# Minibinder variants against dynactin subunit 5

An isoleucine on the C-terminal helix of dynactin subunit 5 from Metschnikowiaceae lay at the centre of the site, in a nonpolar stripe bordered by charged side chains. All structures and binding effects described here were computed, and none was tested experimentally.

Target sequence: MDDWIETGTGNRISRLAAIKGAHRISILENSTICENCTLNGDVTTASPNQPSIVLGKYTYLAANCLLDPPRAKLLPEFAVFADIKVGNYTTIGASSVVRLIQVGNRVLVGSKCILGELSVINDCCIIEDCTVVPPKSVIPPYSKVSGIPGEDYNVEQISASYRKVLEADSRIRHVLE

Starting 70-residue minibinder: SKFSKEELEKLSMDELIKKYARSMREYLPKIFNRYLRREGSPEALFEFISRKLNKLSKEQFIELFLQVFN

A model of the two together, with the target as the first chain:
Amino acid sequence: MDDWIETGTGNRISRLAAIKGAHRISILENSTICENCTLNGDVTTASPNQPSIVLGKYTYLAANCLLDPPRAKLLPEFAVFADIKVGNYTTIGASSVVRLIQVGNRVLVGSKCILGELSVINDCCIIEDCTVVPPKSVIPPYSKVSGIPGEDYNVEQISASYRKVLEADSRIRHVLE
Amino acid sequence: SKFSKEELEKLSMDELIKKYARSMREYLPKIFNRYLRREGSPEALFEFISRKLNKLSKEQFIELFLQVFN
């Protein structure tokens, strides 16, 4: 028996992943969810008829990732959560915690990262292993982010040539991993 | 474009896999080195790549090759 569910649109979902609220989760083609990932899709959002978690095409969630929609606190009587949008050709490295509202296209997030509540990571970024992205921060496109706020946190610009390399990385990952 | 579909179609599957690995090393060295470190040696890396790519038809492989490198 295979450890994977393979869809007609090329998605590969580990049977060991915890997908909560699958009807609230949208996944475009050729995307991968590895073992022991947890996707907390069963949360109240401002638009309950829309997905709470959206994964673009050629996305890759490595082992033990947590996608946990952040609390938005828009209504006084209940917790209301913001949805998470993951762009095309984007990889989330192993054991990373995702509480942002959006990560763009062609982003490579390393292992053991914490992507802070309500943050935004724009297109064509590299988030180094063990990085903490502060809550509510907005990372400009073509950035490399490393380190921990209050210690060695750093954001620097990378070459536009990375756009093609980052897309190639995701396409290679879909075949080789 | 850097690679021609017609030229790739002339190659055997073995030749295509070797060209893919060389092209990764030349044009995508950071990706190549990540896989090299994980596999432990050039020989282990090549065996891993060959095993994965041989699951594709030649047509599927050429399409992938062009998408990755062009």
């Amino acid at each position: 028996m295979d450890d994977w569910i393979e869809t007609g649109t090329g998605n590969r979902i580990s049977r060991l992943a915890a997908i909560k609220g699958a009807h609230r989760i949208s996944i475009l083609e050729n995307s991968t969810i590895c073992e022991n990932c947890t996707l907390n899709g069963d949360v109240t959002t401002a638009s309950p008829n829309q997905p709470s978690i959206v994964l673009g095409k050629y996305t890759y969630l490595a082992a033990n990732c947590l996608l946990d929609p952040p609390r938005a606190k828009l209504l006084p009587e209940f917790a209301v959560f913001a949805d998470i949008k993951v762009g095309n050709y984007t990889t989330i490295g192993a054991s990373s915690v995702v509480r942002l509202i959006q990560v763009g296209n062609r982003v490579l997030v390393g292992s053991k990262c914490i992507l802070g509540e309500l943050s935004v990571i724009n297109d064509c970024c590299i988030i180094e292993d063990c990085t903490v992205v502060p809550p509510k921060s907005v990372i400009p496109p073509y950035s490399k982010v490393s380190g921990i706020p209050g210690e060695d946190y750093n954001v620097e610009q990378i070459s536009a040539s990375y756009r093609k390399v980052l897309e190639a990385d995701s396409r290679i990952r879909h075949v080789l991993e | 474009s850097k690679f021609s579909k017609e030229e790739l179609e002339k190659l055997s599957m073995d030749e295509l896999i070797k060209k893919y690995a060389r092209s990764m090393r030349e044009y995508l060295p950071k990706i190549f080195n990540r896989y090299l470190r994980r596999e432990g040696s050039p020989e282990a890396l090549f065996e891993f790549i060959s095993r994965k790519l041989n699951k594709l038809s030649k047509e599927q492989f050429i399409e992938l090759f062009l998408q990755v490198f062009n």

The target's stripe ran from Val165 and Ala168 through Ile172 to Val175 and Leu176. Every mutation was made in the binder, and each variant was built on and compared with the reference, meaning the best design so far.

Variant 1. The mutations p.Leu28Tyr and p.Ile31Leu replaced a loop leucine that lay against target Val165 and Ala168, and a helix 3 isoleucine that met target Asp169 and Ile172. Predicted binding went down, and neither was kept. Both new side chains had the same partners as before, so the contacts did not explain the loss.

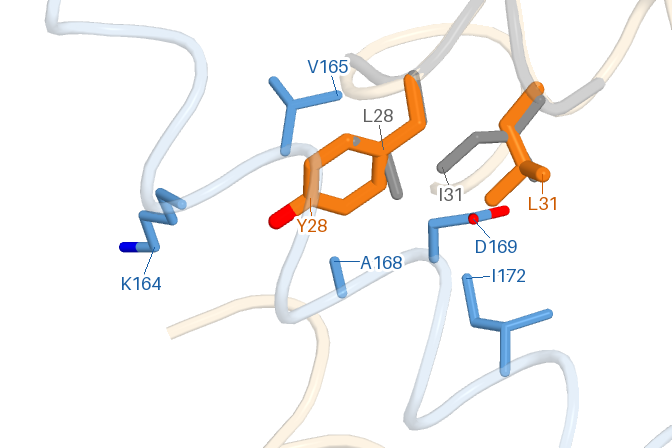
The p.Leu28Tyr and p.Ile31Leu sites, with old side chains in gray, new ones in orange, and target Lys164, Val165, Ala168, Asp169 and Ile172 in blue. Here and below, any dashes link polar atoms that lie close in one sampled model; some don't hold up in repeat predictions, and the text doesn't count them.

Variant 2. The mutation p.Asn70His changed the binder's last residue, which made a backbone hydrogen bond with target Lys164. Incorporating it was predicted to reduce affinity, so Asn70 stayed. Histidine only grazed Lys164, and the lost bond may have outweighed new packing of binder Ile31 against target Val165 and Ala168.

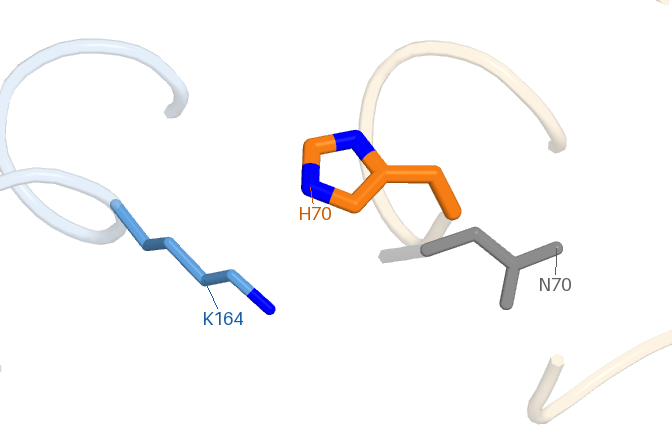
The p.Asn70His site beside target Lys164.

Variant 3. In helix 3, p.Arg34Tyr replaced an arginine that formed a salt bridge with target Asp169 while lying near the like charge of target Arg173. The variant lost to the reference on predicted affinity and was dropped. Tyrosine found no lasting contact, suggesting that the bridge was worth more than relief from the repulsion.

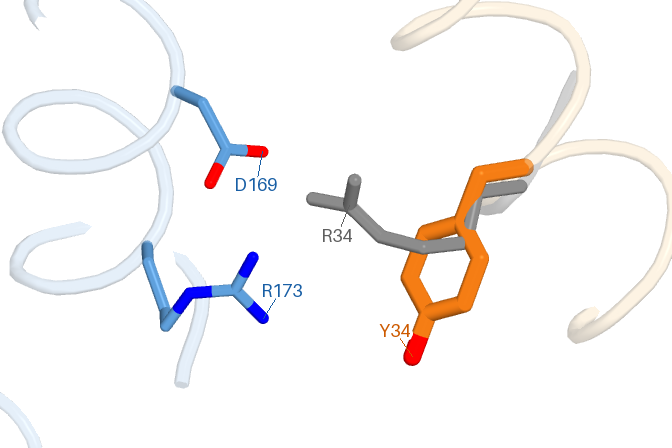
The p.Arg34Tyr site with target Asp169 and Arg173.

Variant 4. The mutation p.Tyr35Asp replaced a helix 3 tyrosine that rested on target Ile172, Leu176 and Glu177 and hydrogen-bonded to that glutamate. The modelled interface bound far worse, so Tyr35 stayed. The binder could not be placed reliably, probably because aspartate removed both the ring and the hydrogen-bond donor while bringing negative charge near Glu177.

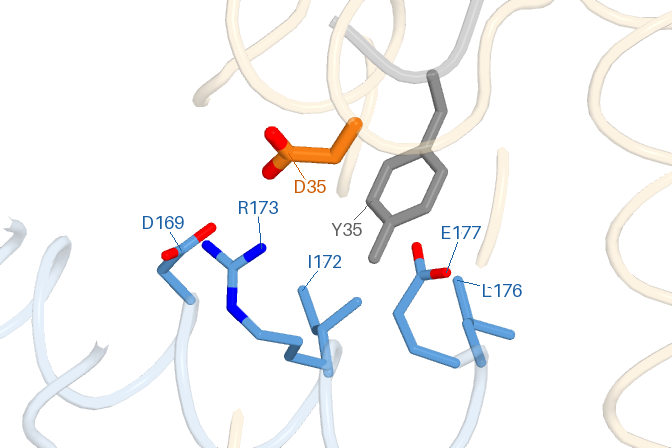
The p.Tyr35Asp variant laid onto the reference pose, with target Asp169, Ile172, Arg173, Leu176 and Glu177.

Variant 5. With p.Leu28Gly, the loop side chain covering target Val165 and Ala168 was removed. The target was predicted to be bound far worse, and Leu28 was retained. Glycine merely brushed target Val165, Asp169 and Ile172. Binder Val68 and Phe69 gained packing, but binder Lys30, Arg34 and Gln67 lost their polar links to target Tyr162, Asp169 and Arg171, respectively. A looser loop without its nonpolar anchor may have let the binder shift.

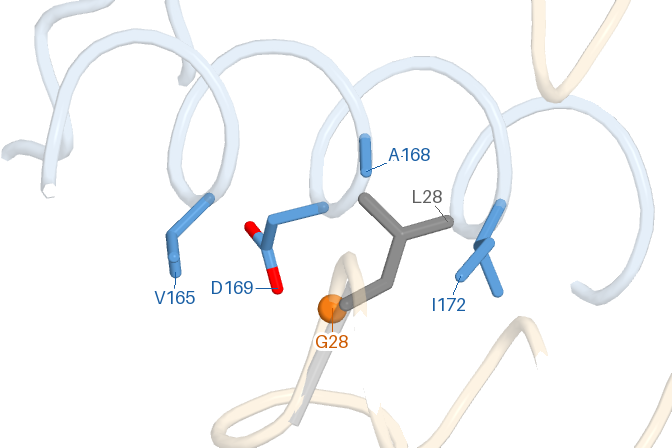
The p.Leu28Gly site with the reference binder laid onto the variant's pose, beside target Val165, Ala168, Asp169 and Ile172.

Variant 6. The pair p.Lys52Tyr and p.Asn70Gln changed a helix 4 lysine that leaned on target Leu176 and the terminal residue bonded to target Lys164. Predicted binding fell steeply, and both were discarded. No dependable binding arrangement emerged. A rigid ring may have fitted less well than lysine's flexible chain, though neither mutation was tried alone.

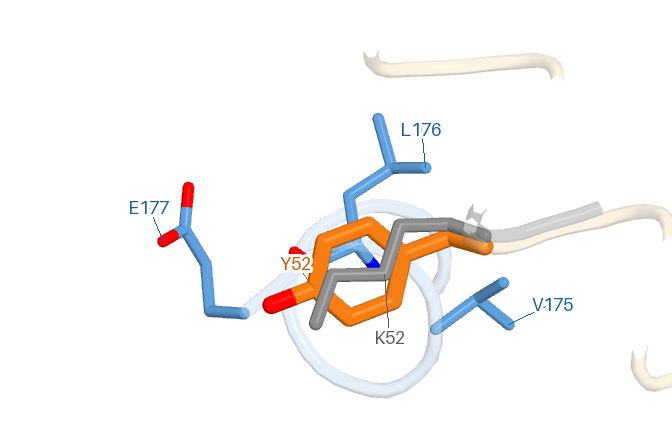
The p.Lys52Tyr site laid onto the reference pose, with target Val175, Leu176 and Glu177.

Variant 7. Here p.Tyr35Arg replaced the ring over target Ile172, Leu176 and Glu177, while p.Phe69Gln changed a helix 5 residue that hardly reached target Lys164. Incorporating them was predicted to reduce affinity greatly, so neither was kept. The binder's placement became uncertain. Although arginine can pair with glutamate, it perhaps could not replace the ring's packing, and the loss of Phe69 may also have mattered.

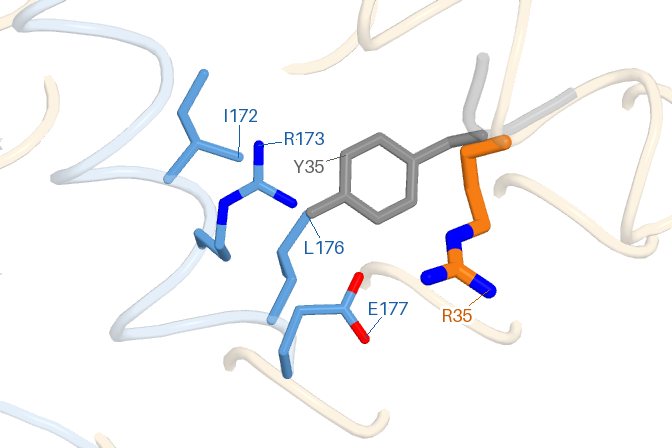
The p.Tyr35Arg site laid onto the reference pose, with target Ile172, Arg173, Leu176 and Glu177.

Variant 8. The single mutation p.Ile31Leu revisited the helix 3 contact with target Asp169 and Ile172. Against the reference, it lost heavily on predicted affinity and was dropped. No trustworthy pose was found, hinting that the position of the side chain's branch mattered to the fit. Why the loss was milder alongside p.Leu28Tyr in variant 1 remained unexplained.

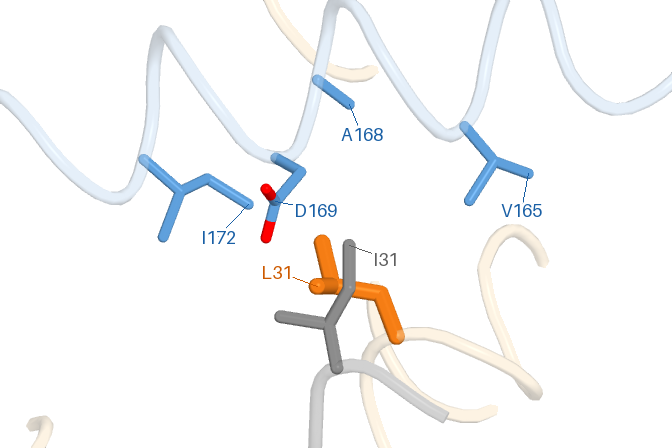
The p.Ile31Leu site with target Val165, Ala168, Asp169 and Ile172.

Variant 9. The mutations p.Leu28Gln and p.Arg38Lys altered the loop contact with target Val165 and Ala168 and a helix 3 salt bridge to target Glu177. The modelled interface bound worse, and the reference stood. Lysine preserved the bridge, whereas glutamine held on to Ala168 alone. Binder Ile31, Ile49 and Val68 gained packing elsewhere. Uncovering Val165 was a plausible cost, but the mutations were not separated.

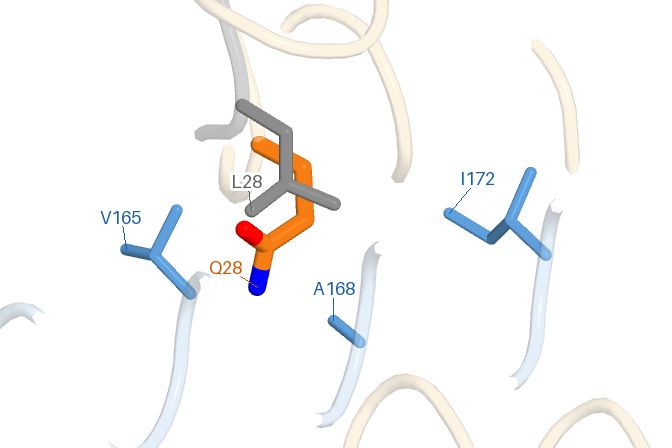
The p.Leu28Gln site with target Val165, Ala168 and Ile172.

Variant 10. The mutation p.Tyr35Phe removed the hydroxyl from the ring that covered target Ile172 and Leu176 and hydrogen-bonded to target Glu177. The target was expected to be bound far worse than by the reference, so tyrosine stayed. The complex could not be modelled with confidence. A ring alone apparently did not suffice, which pointed to the importance of the hydrogen bond.

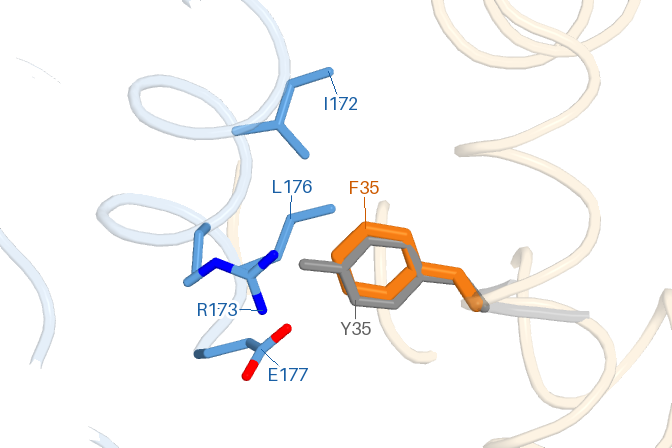
The p.Tyr35Phe site with target Ile172, Arg173, Leu176 and Glu177.

Variant 11. The pair p.Arg38Leu and p.Leu53Val replaced the arginine bridged to target Glu177 and a helix 4 leucine that skimmed target Val175. Predicted binding was about flat, and the reference was unchanged. Leu38 made no persistent contact, and Val53 still only skimmed Val175. This salt bridge therefore seemed dispensable, unless the valine compensated for it.

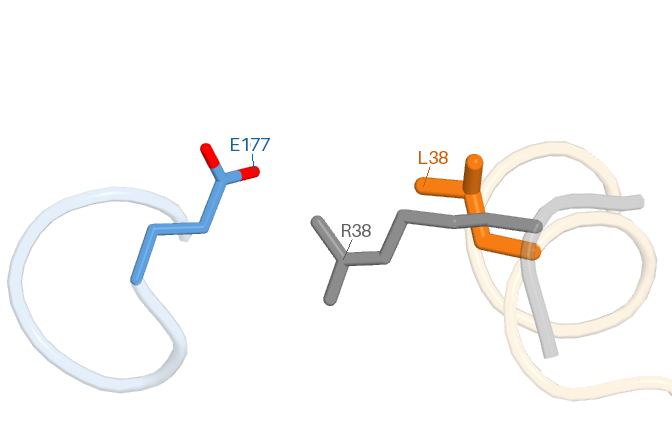
The p.Arg38Leu site with target Glu177.

Variant 12. In helix 3, p.Lys30Glu reversed the charge of a residue hydrogen-bonded to target Tyr162. Incorporating it was predicted to boost affinity, and this variant became the reference. Glutamate also hydrogen-bonded to Tyr162 and now packed against it. A carboxylate is a good acceptor for a tyrosine hydroxyl, which, with the added packing, may explain the gain.

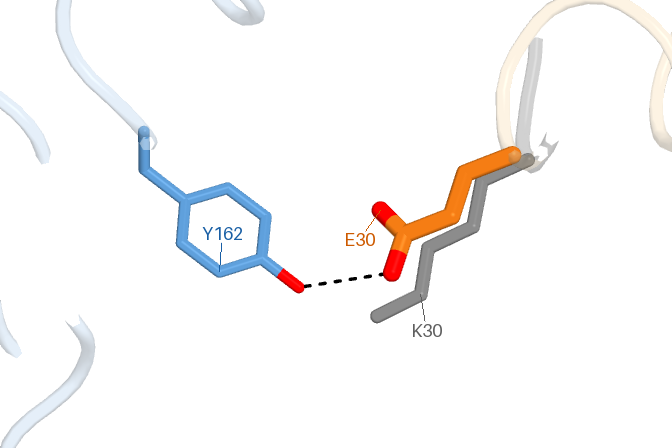
The p.Lys30Glu site with target Tyr162.

Variant 13. The mutations p.Ile49Trp and p.Val68Phe enlarged a helix 4 residue that grazed target Leu176 and a helix 5 residue seated on target Ile172. The variant lost by a wide margin on predicted affinity and was set aside. Trp49 remained peripheral, Phe68 met target Arg171 as well as Ile172, and binder Met24 and Ile31 gained packing. However, binder Arg34 lost its bridge to target Asp169, and binder Tyr35 lost its hold on target Glu177. The added bulk may have displaced helix 3.

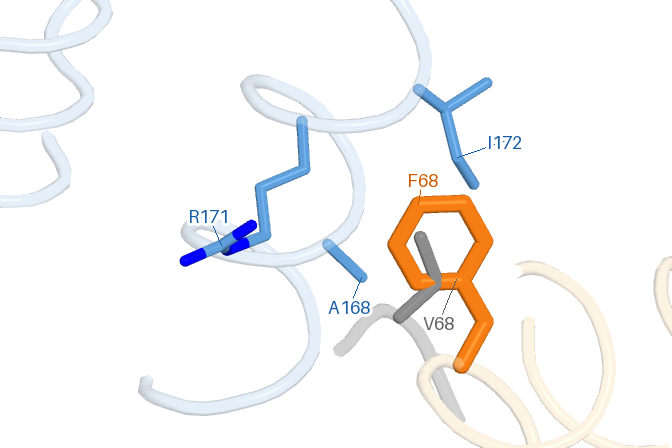
The p.Val68Phe site with target Ala168, Arg171 and Ile172.

Variant 14. The pair p.Phe32Tyr and p.Glu43Lys changed residues in helices 3 and 4 that had no consistent contact with the target. The modelled interface bound better, and both joined Glu30 in the reference. Neither new residue engaged the target steadily, so the contacts offered no explanation and neither mutation could be credited alone.

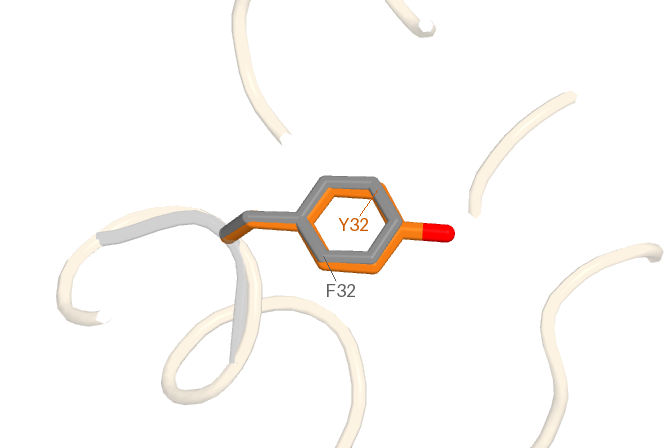
The p.Phe32Tyr site, with no target residue near enough to be drawn.

Variant 15. Here p.Arg34Pro replaced the salt-bridge partner of target Asp169, and p.Lys52Arg changed the lysine lying on target Leu176. The target was predicted to be bound far worse, and neither was carried forward. No reliable pose resulted. Proline could not form the bridge and probably distorted helix 3, although a cost from Arg52 could not be excluded.

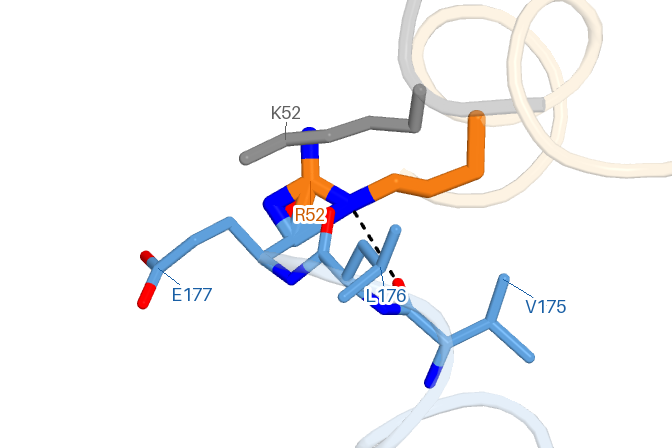
The p.Lys52Arg site with target Val175, Leu176 and Glu177.

Variant 16. The mutations p.Ala21Ile and p.Leu64His changed a helix 2 alanine without a regular target contact and a helix 5 leucine resting on target Val175. Predicted binding went up, and both entered the reference. His64 reached target Ile172 as well as Val175, while Ile21 gained no stable partner on the target. Wider coverage of the stripe may have helped, as might an effect of Ile21 within the binder.

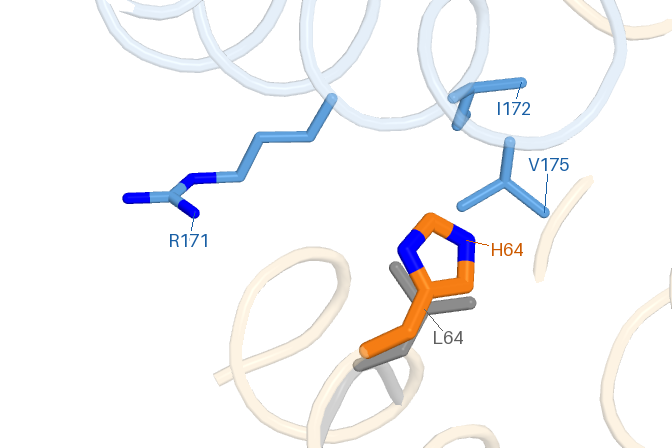
The p.Leu64His site with target Arg171, Ile172 and Val175.

The best design overall was variant 16, carrying p.Ala21Ile, p.Lys30Glu, p.Phe32Tyr, p.Glu43Lys and p.Leu64His. It was predicted to bind far better than the starting design, and its interface was modelled with confidence.

Final sequence: SKFSKEELEKLSMDELIKKYIRSMREYLPEIYNRYLRREGSPKALFEFISRKLNKLSKEQFIEHFLQVFN

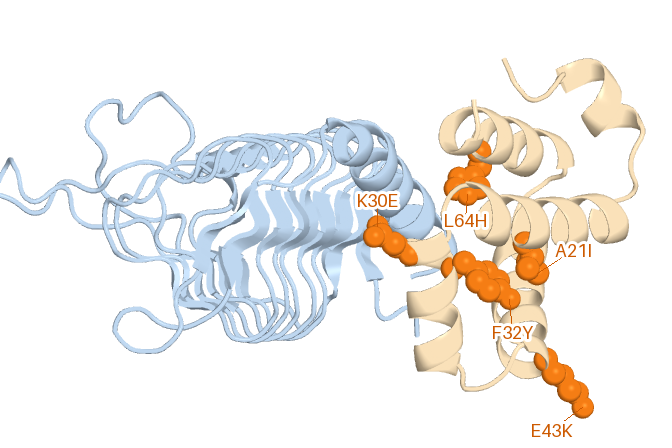
The whole final complex, with the target in pale blue, the binder in pale orange, and side chains that differ from the start as orange spheres.

The predictions favored closely fitted cover for the target's nonpolar stripe. Binder Leu28 lay over target Val165 and Ala168, binder Met24, Ile31, Tyr35, His64 and Val68 surrounded target Ile172, and binder Phe48, Lys52 and Leu53 met target Leu176. Along the polar edge, they favored tyrosine at binder position 35 for target Glu177, arginine at 34 for target Asp169, and glutamate at 30 for target Tyr162. Binder Gln67 and Asn70 retained hydrogen bonds to target Arg171 and Lys164, whereas the salt bridge from position 38 appeared optional. The predictions argued against replacing Tyr35, even with phenylalanine, and against glycine at 28, leucine at 31, removing Arg34 or Asn70, and adding aromatic bulk at 49 and 68 together.